Target, a Penicillin-Binding Protein family protein from Rickettsia (possibly a single domain): MINWYHQKPKITHPLKNSIYSIKNSDNIILNAIGDNKTNNIFWFVNNELIAVAKPNEAVKWKAKIGEFVIRAINDSGQSDSVKIYIKY

Starting nanobody, numbered sequentially along the chain: QVQLVETGGGLVQAGGSLRLSCAASGRTSSITVMAWFRQAPGTEREFVALIIRYGFANYADSVKGRFVISRDNDKNMAYLQMNSLKSEDTAIYYCGAFEYGSFRQVFPAEEYDYWGQGTQVTVSS

Predicted structure:
Amino acid sequence: MINWYHQKPKITHPLKNSIYSIKNSDNIILNAIGDNKTNNIFWFVNNELIAVAKPNEAVKWKAKIGEFVIRAINDSGQSDSVKIYIKY
Amino acid sequence: QVQLVETGGGLVQAGGSLRLSCAASGRTSSITVMAWFRQAPGTEREFVALIIRYGFANYADSVKGRFVISRDNDKNMAYLQMNSLKSEDTAIYYCGAFEYGSFRQVFPAEEYDYWGQGTQVTVSS
Repeated sequence: MINWYHQKPKITHPLKNSIYSIKNSDNIILNAIGDNKTNNIFWFVNNELIAVAKPNEAVKWKAKIGEFVIRAINDSGQSDSVKIYIKY
Repeated sequence: QVQLVETGGGLVQAGGSLRLSCAASGRTSSITVMAWFRQAPGTEREFVALIIRYGFANYADSVKGRFVISRDNDKNMAYLQMNSLKSEDTAIYYCGAFEYGSFRQVFPAEEYDYWGQGTQVTVSS
């Protein structure tokens, strides 16, 4: 019998290195998969906590022009991150 | 049910320091985020700082580099060390918390389930 380890988060949106136009989007959707039973996802943008959600629960983040690291961290400290670019 | 009690407020000269404490009691194991907000007369309650149970912290731009939030999970305490105080820091400071299981944005005050009674901080020039 294997140990029941919690699945570490995997960001499904946004995709790494995605480029967004501020003219086309007011918000960027954030989503990650993981183990719903015991974990929250703490959502960070450039090391700032912006929201807490369950795995597979979409989060809206208001877009800003620039380069951003989106990070998802679970209650066990496991994480995933992607970098995105937002321009005109 | 969670109860929060703030202590440590008072009168201090500009440039001085204060340390606020927030004691949590009740079902504290459900608390995901503990935060400090403040409210000056005629304004809405504004975000100051937050800390998650694993130690990561965020700060409002207006207090970065001057305030430090910390947490003692064993004692169910959160602390706000306020340094280099300015007259614009004068406000009632509230400890807030919310628990696991719901989507929450962390900056709006309305997202928080539990609040203390507040503690007055007055910074004289």

All structures and effects on binding are computed estimates, and none has been tested experimentally.

## Candidate 1: Y54F/Q105Y

Once Y54F/Q105Y was made, the predicted interaction with the target was strengthened. In the nanobody's CDR2, Y54 had only grazed target D75, whereas F54, lacking the hydroxyl, rested against target F42 and D75. In CDR3, Q105 had skimmed target I50 and A51, while Y105 hydrogen-bonded to the backbone of target K60. Either change could have helped, and both entered the reference, the best design so far.

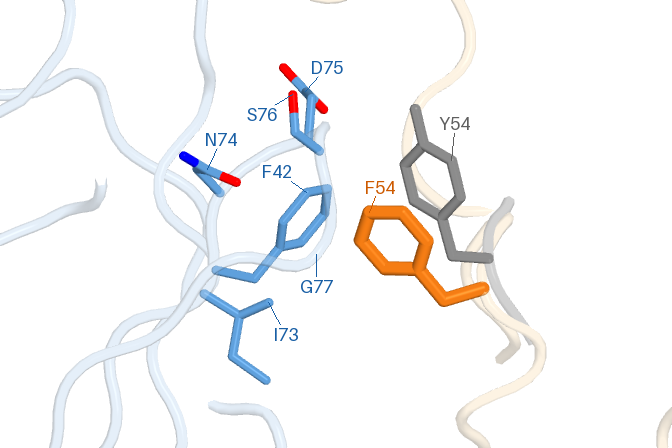
Y54F beside target F42 and D75, with the old side chain gray, the new one orange and target residues blue. Throughout, dashed lines are the polar contacts of just the one model drawn; a bond that most other predictions lack is treated as absent in the text.

## Candidate 2: T32V/N58Q

The takeaway for T32V/N58Q was that predicted binding improved. In CDR1, T32 had leaned on target F42, and the similarly shaped but nonpolar valine also reached target N40 and V52. In CDR2, Q58 kept asparagine's contacts with target E48 and L49, including a hydrogen bond to the L49 backbone. The contacts pointed toward valine, though it was not tested alone. Both were kept.

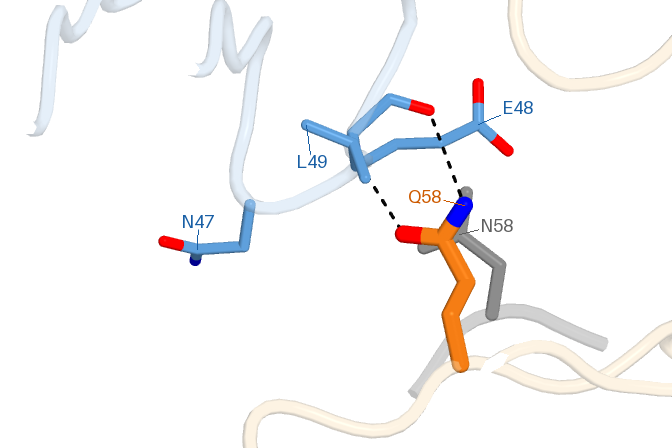
N58Q with target N47, E48 and L49.

## Candidate 3: F56Y/F98W

Scored against the target, F56Y/F98W showed a large loss in predicted affinity. Y56 in CDR2 stayed on target F44, adding contact with target L49 and a hydrogen bond to the target N47 backbone. W98 in CDR3 met target V52, as phenylalanine had. These contacts did not explain the loss, and the pair was dropped.

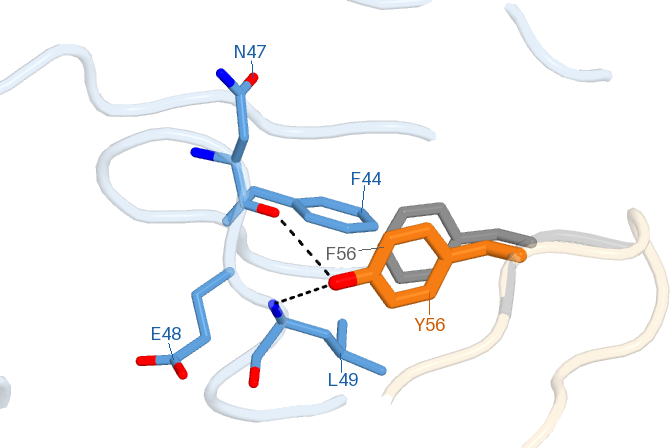
F56Y with target F44, N47 and L49.

## Candidate 4: V33M/L50F/V106I

In the models, V33M/L50F/V106I appeared to compromise binding severely. Nanobody residue 33 remained marginal, and F50 still met target L49. I106 in CDR3 kept valine's packing along target L49, I50 and A51 but lost its main-chain hydrogen bond to I50, while nanobody Q58 stopped packing against target L49. The larger side chains may have crowded this strand. None was kept.

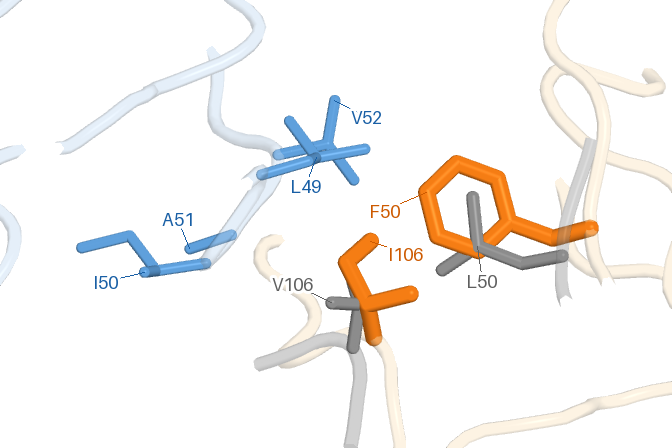
V106I and L50F along target L49, I50 and A51.

## Candidate 5: Y100F/R104S

With Y100F/R104S in CDR3, the predicted interaction was undermined. F100 settled against target T38, N39 and N40, where tyrosine had made only light contact, and S104 preserved the main-chain hydrogen bond to target V52. Nanobody V32 lost its contact with V52, but the cause of the decline was unclear. The reference stood.

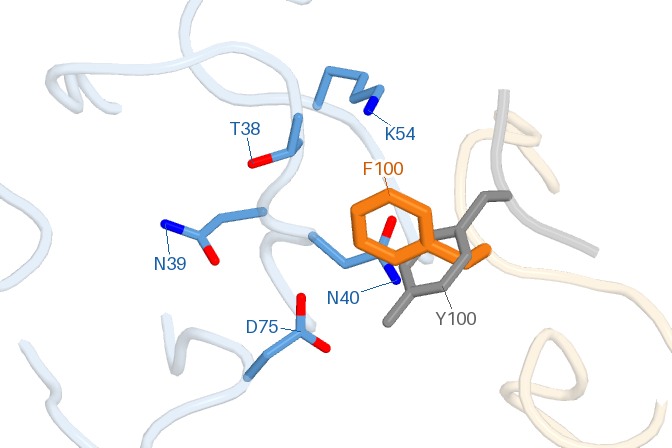
Y100F near target T38, N39 and N40.

## Candidate 6: F103M

For F103M, predicted binding improved. Methionine covered the same target residues as the ring, A53, E57 and V59, and its backbone gained a hydrogen bond to E57. Nanobody Y105 also reached target V59, although nanobody Q58 lost contact with target E48. A flexible side chain probably let CDR3 seat better, and this became the reference.

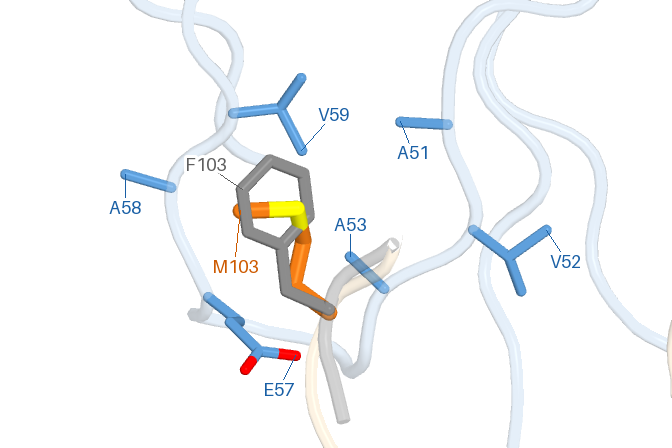
F103M against target A53, E57 and V59.

## Candidate 7: F54M/F98I/F107Y

Variant F54M/F98I/F107Y gave a gain in predicted affinity. M54 traded phenylalanine's contact with target D75 for target F42, a natural partner for a nonpolar chain. I98 largely withdrew from target V52. In CDR3, Y107 stayed against target E48 and added a hydrogen bond, as suits a hydroxyl beside a carboxylate. Nanobody V32 and Q58 regained target N40 and E48, respectively. All three substitutions were carried forward, their separate contributions unresolved.

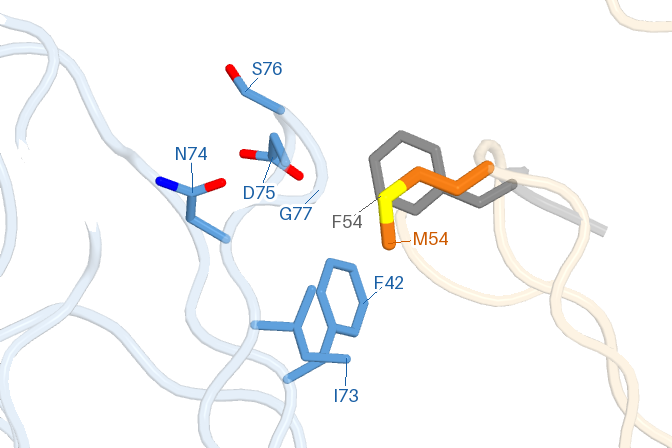
F54M near target F42 and D75.

## Candidate 8: F56N/Y105E

F56N/Y105E appeared to weaken modeled binding sharply. N56 still touched target F44. Y105 had lain across target A51, V59 and K60 and bonded to the K60 backbone, but glutamate kept only faint contacts, despite the nearby lysine. Nanobody Q58 also lost its hydrogen bond to target L49. Replacing both rings with polar groups plausibly cost nonpolar packing, and the candidate was set aside.

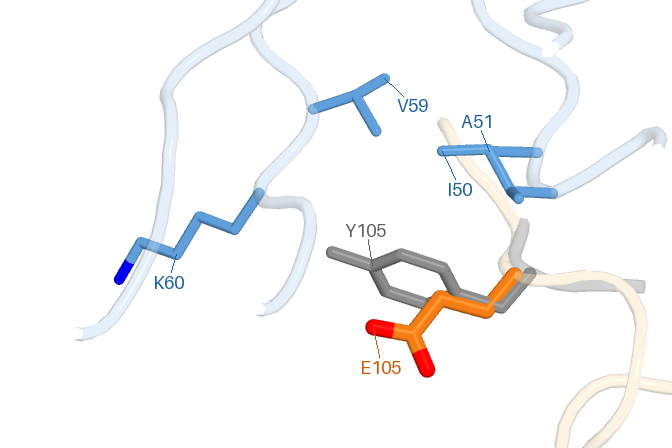
Y105E near target A51, V59 and K60.

## Candidate 9: Q58V/Y105Q/Y107M

Once Q58V/Y105Q/Y107M was introduced, the predicted interaction was greatly undermined. V58 retained target L49 but lost target E48 and the hydrogen bond to the L49 backbone. Q105 still bonded to the target K60 backbone without tyrosine's packing, and M107 only brushed target E48. Any of these losses could have mattered, and the reference was unchanged.

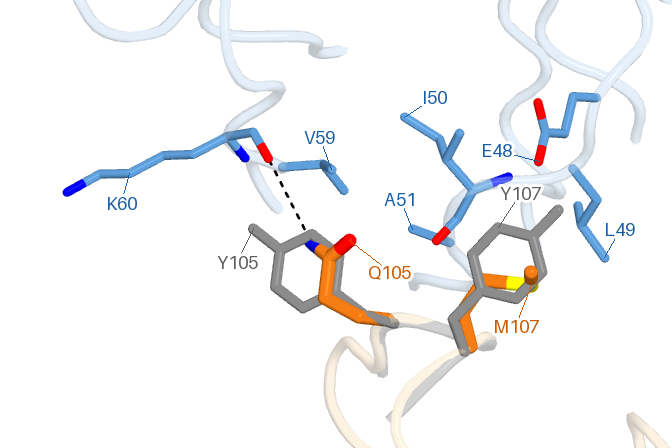
Y105Q and Y107M with target E48, V59 and K60.

## Candidate 10: V32F/M103W

The takeaway for V32F/M103W was that predicted binding deteriorated badly. F32 kept target N40 but gave up target F42 and V52. W103 held methionine's contacts, adding target K60 and a hydrogen bond to the target A58 backbone, while nanobody Y105 lost target V59. The bulky rings may have disturbed a close fit, and neither was adopted.

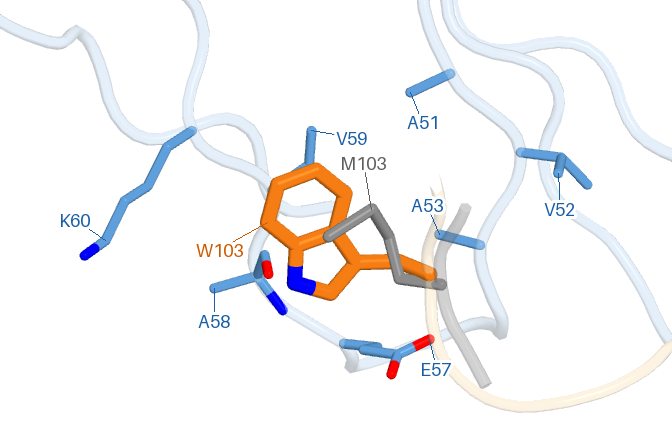
M103W among target E57, A58, V59 and K60.

## Candidate 11: I98M

Scored against the target, I98M showed essentially no change in predicted affinity. Both side chains only grazed target V52, suggesting that this position contributed little directly. Nanobody V32 lost its packing against target N40, F42 and V52 at no evident cost, a caution against overreading those contacts. I98 stayed.

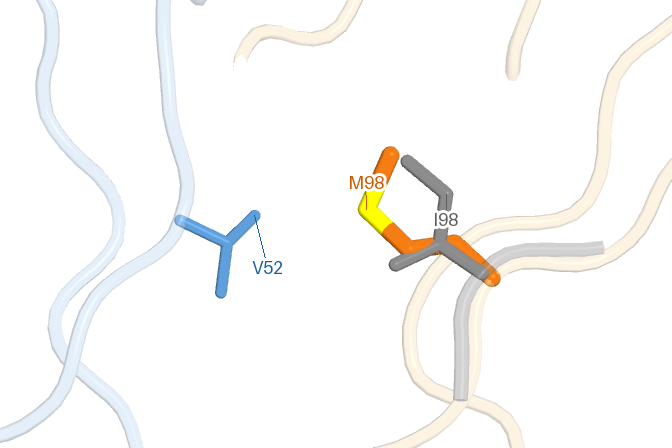
I98M beside target V52.

## Candidate 12: L50I

In the models, L50I appeared to be neutral. Isoleucine loosened this CDR2 position's contact with target L49, and nanobody Q58 and V32 stopped packing against target L49 and V52, respectively. A new hydrogen bond from nanobody Y107 to the target L49 backbone may have compensated. L50 was retained.

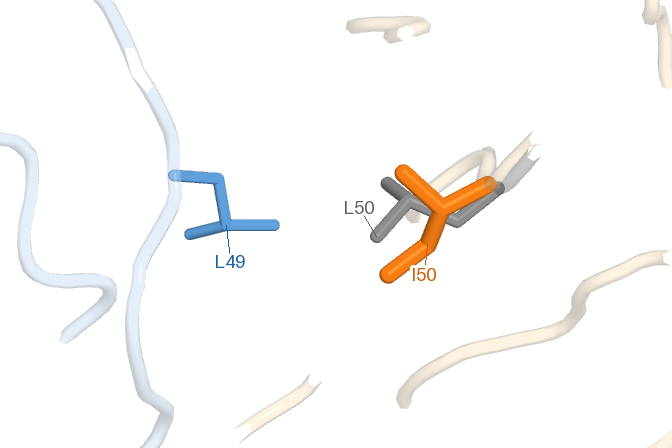
L50I beside target L49.

## Candidate 13: G101A/R104P/V106I

With G101A/R104P/V106I, the predicted interaction was severely undermined. The complex could not be modeled reliably, so the new contacts were unknown. In the reference, G101 had skimmed target K54 and E57, while R104 and V106 made main-chain hydrogen bonds to target V52 and I50. Proline lacks an amide hydrogen and could have broken this pairing, but I106 had also featured in candidate 4's decline. All three were discarded.

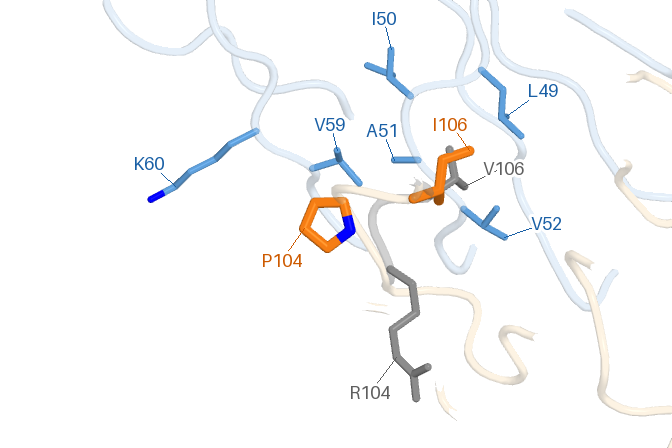
V106I and R104P with target I50, A51 and V52.

## Candidate 14: Y105I

For Y105I, predicted binding deteriorated. Isoleucine made only glancing contact with target I50, A51, V59 and K60 and lost the bond to the K60 backbone. New contacts between nanobody Y107 and target L49 did not make up for it. Nonpolar character alone seemed insufficient without tyrosine's reach and hydroxyl, so Y105 remained.

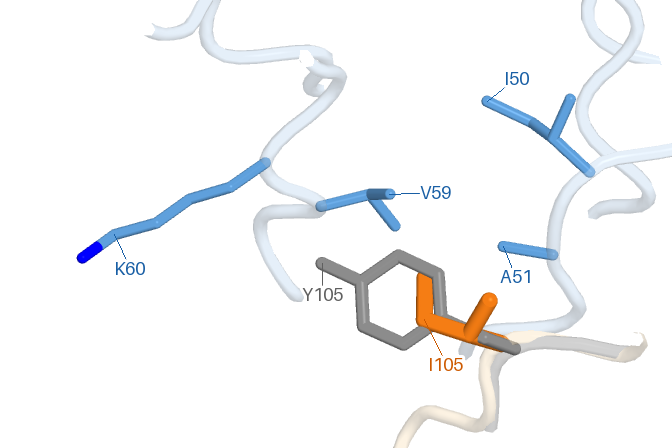
Y105I near target A51, V59 and K60.

## Candidate 15: L50P/S102D

Variant L50P/S102D gave a large loss in predicted affinity. No dependable binding arrangement emerged. L50 had rested on target L49, and S102 in CDR3 had lain lightly against target V52 and E57. Proline may have distorted the nanobody's strand, or aspartate may have repelled target E57. Neither was kept.

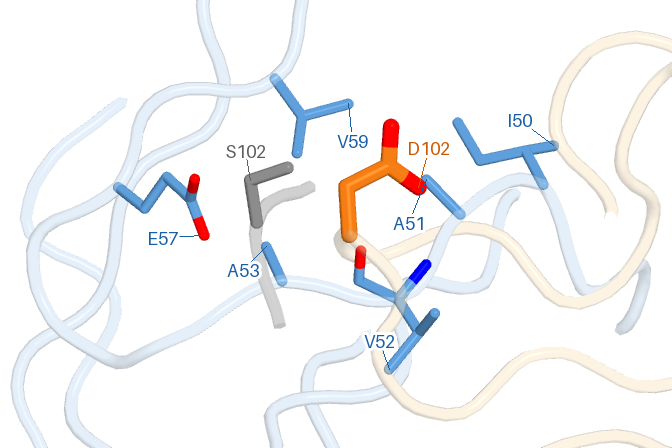
S102D near target V52 and E57, with the variant laid onto the reference pose.

## Candidate 16: L50V/I98F

L50V/I98F appeared to compromise modeled binding. F98 restored packing against target V52, but the shorter V50 lost leucine's contact with target L49, and nanobody V106 lost target A51. Thinner coverage of that strand may have outweighed the ring's return. The reference held.

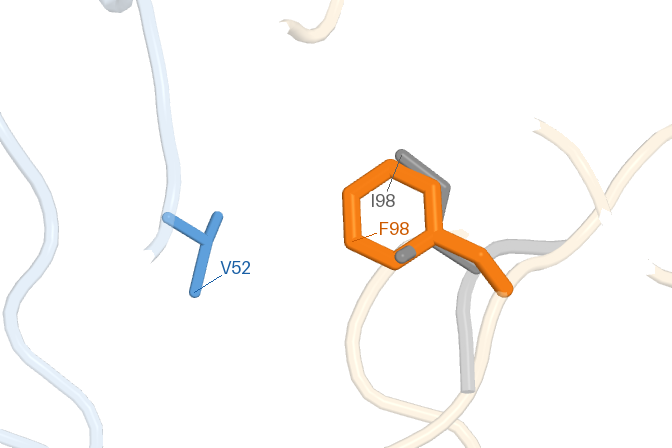
I98F beside target V52.

## Candidate 17: M54Y/Q58N

Once M54Y/Q58N restored two starting residues, the predicted interaction was weakened. Y54 left target F42 to contact target D75 and S76 and hydrogen-bond to their backbones, while N58 matched glutamine's contacts. As in candidate 1, the design with contact between residue 54 and target F42 fared better, though neither comparison isolated it. Both reversions were dropped.

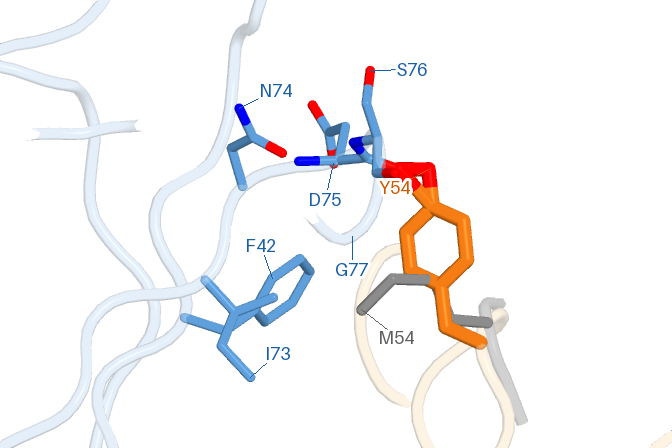
M54Y with target F42, D75 and S76.

## Final design

Candidate 7 was the best overall, with far better predicted binding than the start and a confidently modeled interface. It carried T32V/Y54M/N58Q/F98I/F103M/Y105Y-equivalent tyrosine from candidate 1 (Q105Y) and F107Y.

Final sequence: QVQLVETGGGLVQAGGSLRLSCAASGRTSSIVVMAWFRQAPGTEREFVALIIRMGFAQYADSVKGRFVISRDNDKNMAYLQMNSLKSEDTAIYYCGAIEYGSMRYVYPAEEYDYWGQGTQVTVSS

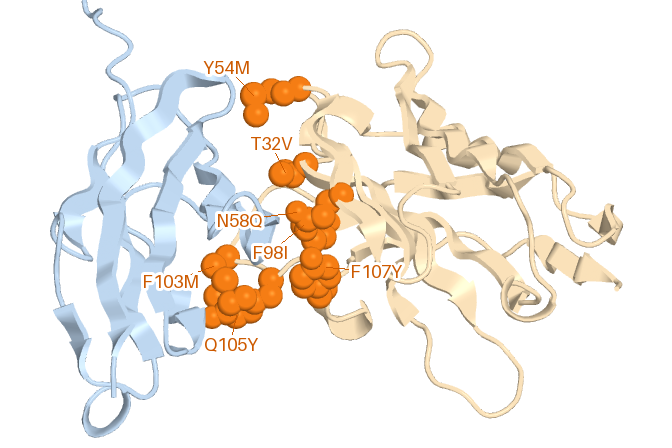
The final complex, with the target pale blue, the nanobody pale orange and side chains that differ from the start as orange spheres.

## What the predictions favored

The predictions favored a nanobody that ran CDR3 along the target's E48 to A53 strand, with R104 and V106 making main-chain hydrogen bonds to target V52 and I50. Single substitutions supported flexible methionine at 103, against target A53, E57 and V59, and tyrosine at 105, spanning target A51, V59 and K60.

Evidence from combined substitutions favored Y107 and Q58 as hydrogen-bond partners for target E48 and the L49 backbone. It also favored nonpolar V32 and M54, alongside the unchanged I52, around target F42, and F56 on target F44. Position 50 accepted leucine or isoleucine beside target L49, and position 98 accepted isoleucine or methionine.

The models argued against replacing Y105 and, less specifically, against combinations containing proline at 50 or 104, isoleucine at 106, or added bulk at 32, 50, 98 or 103. Extra contacts alone did not ensure better predicted binding.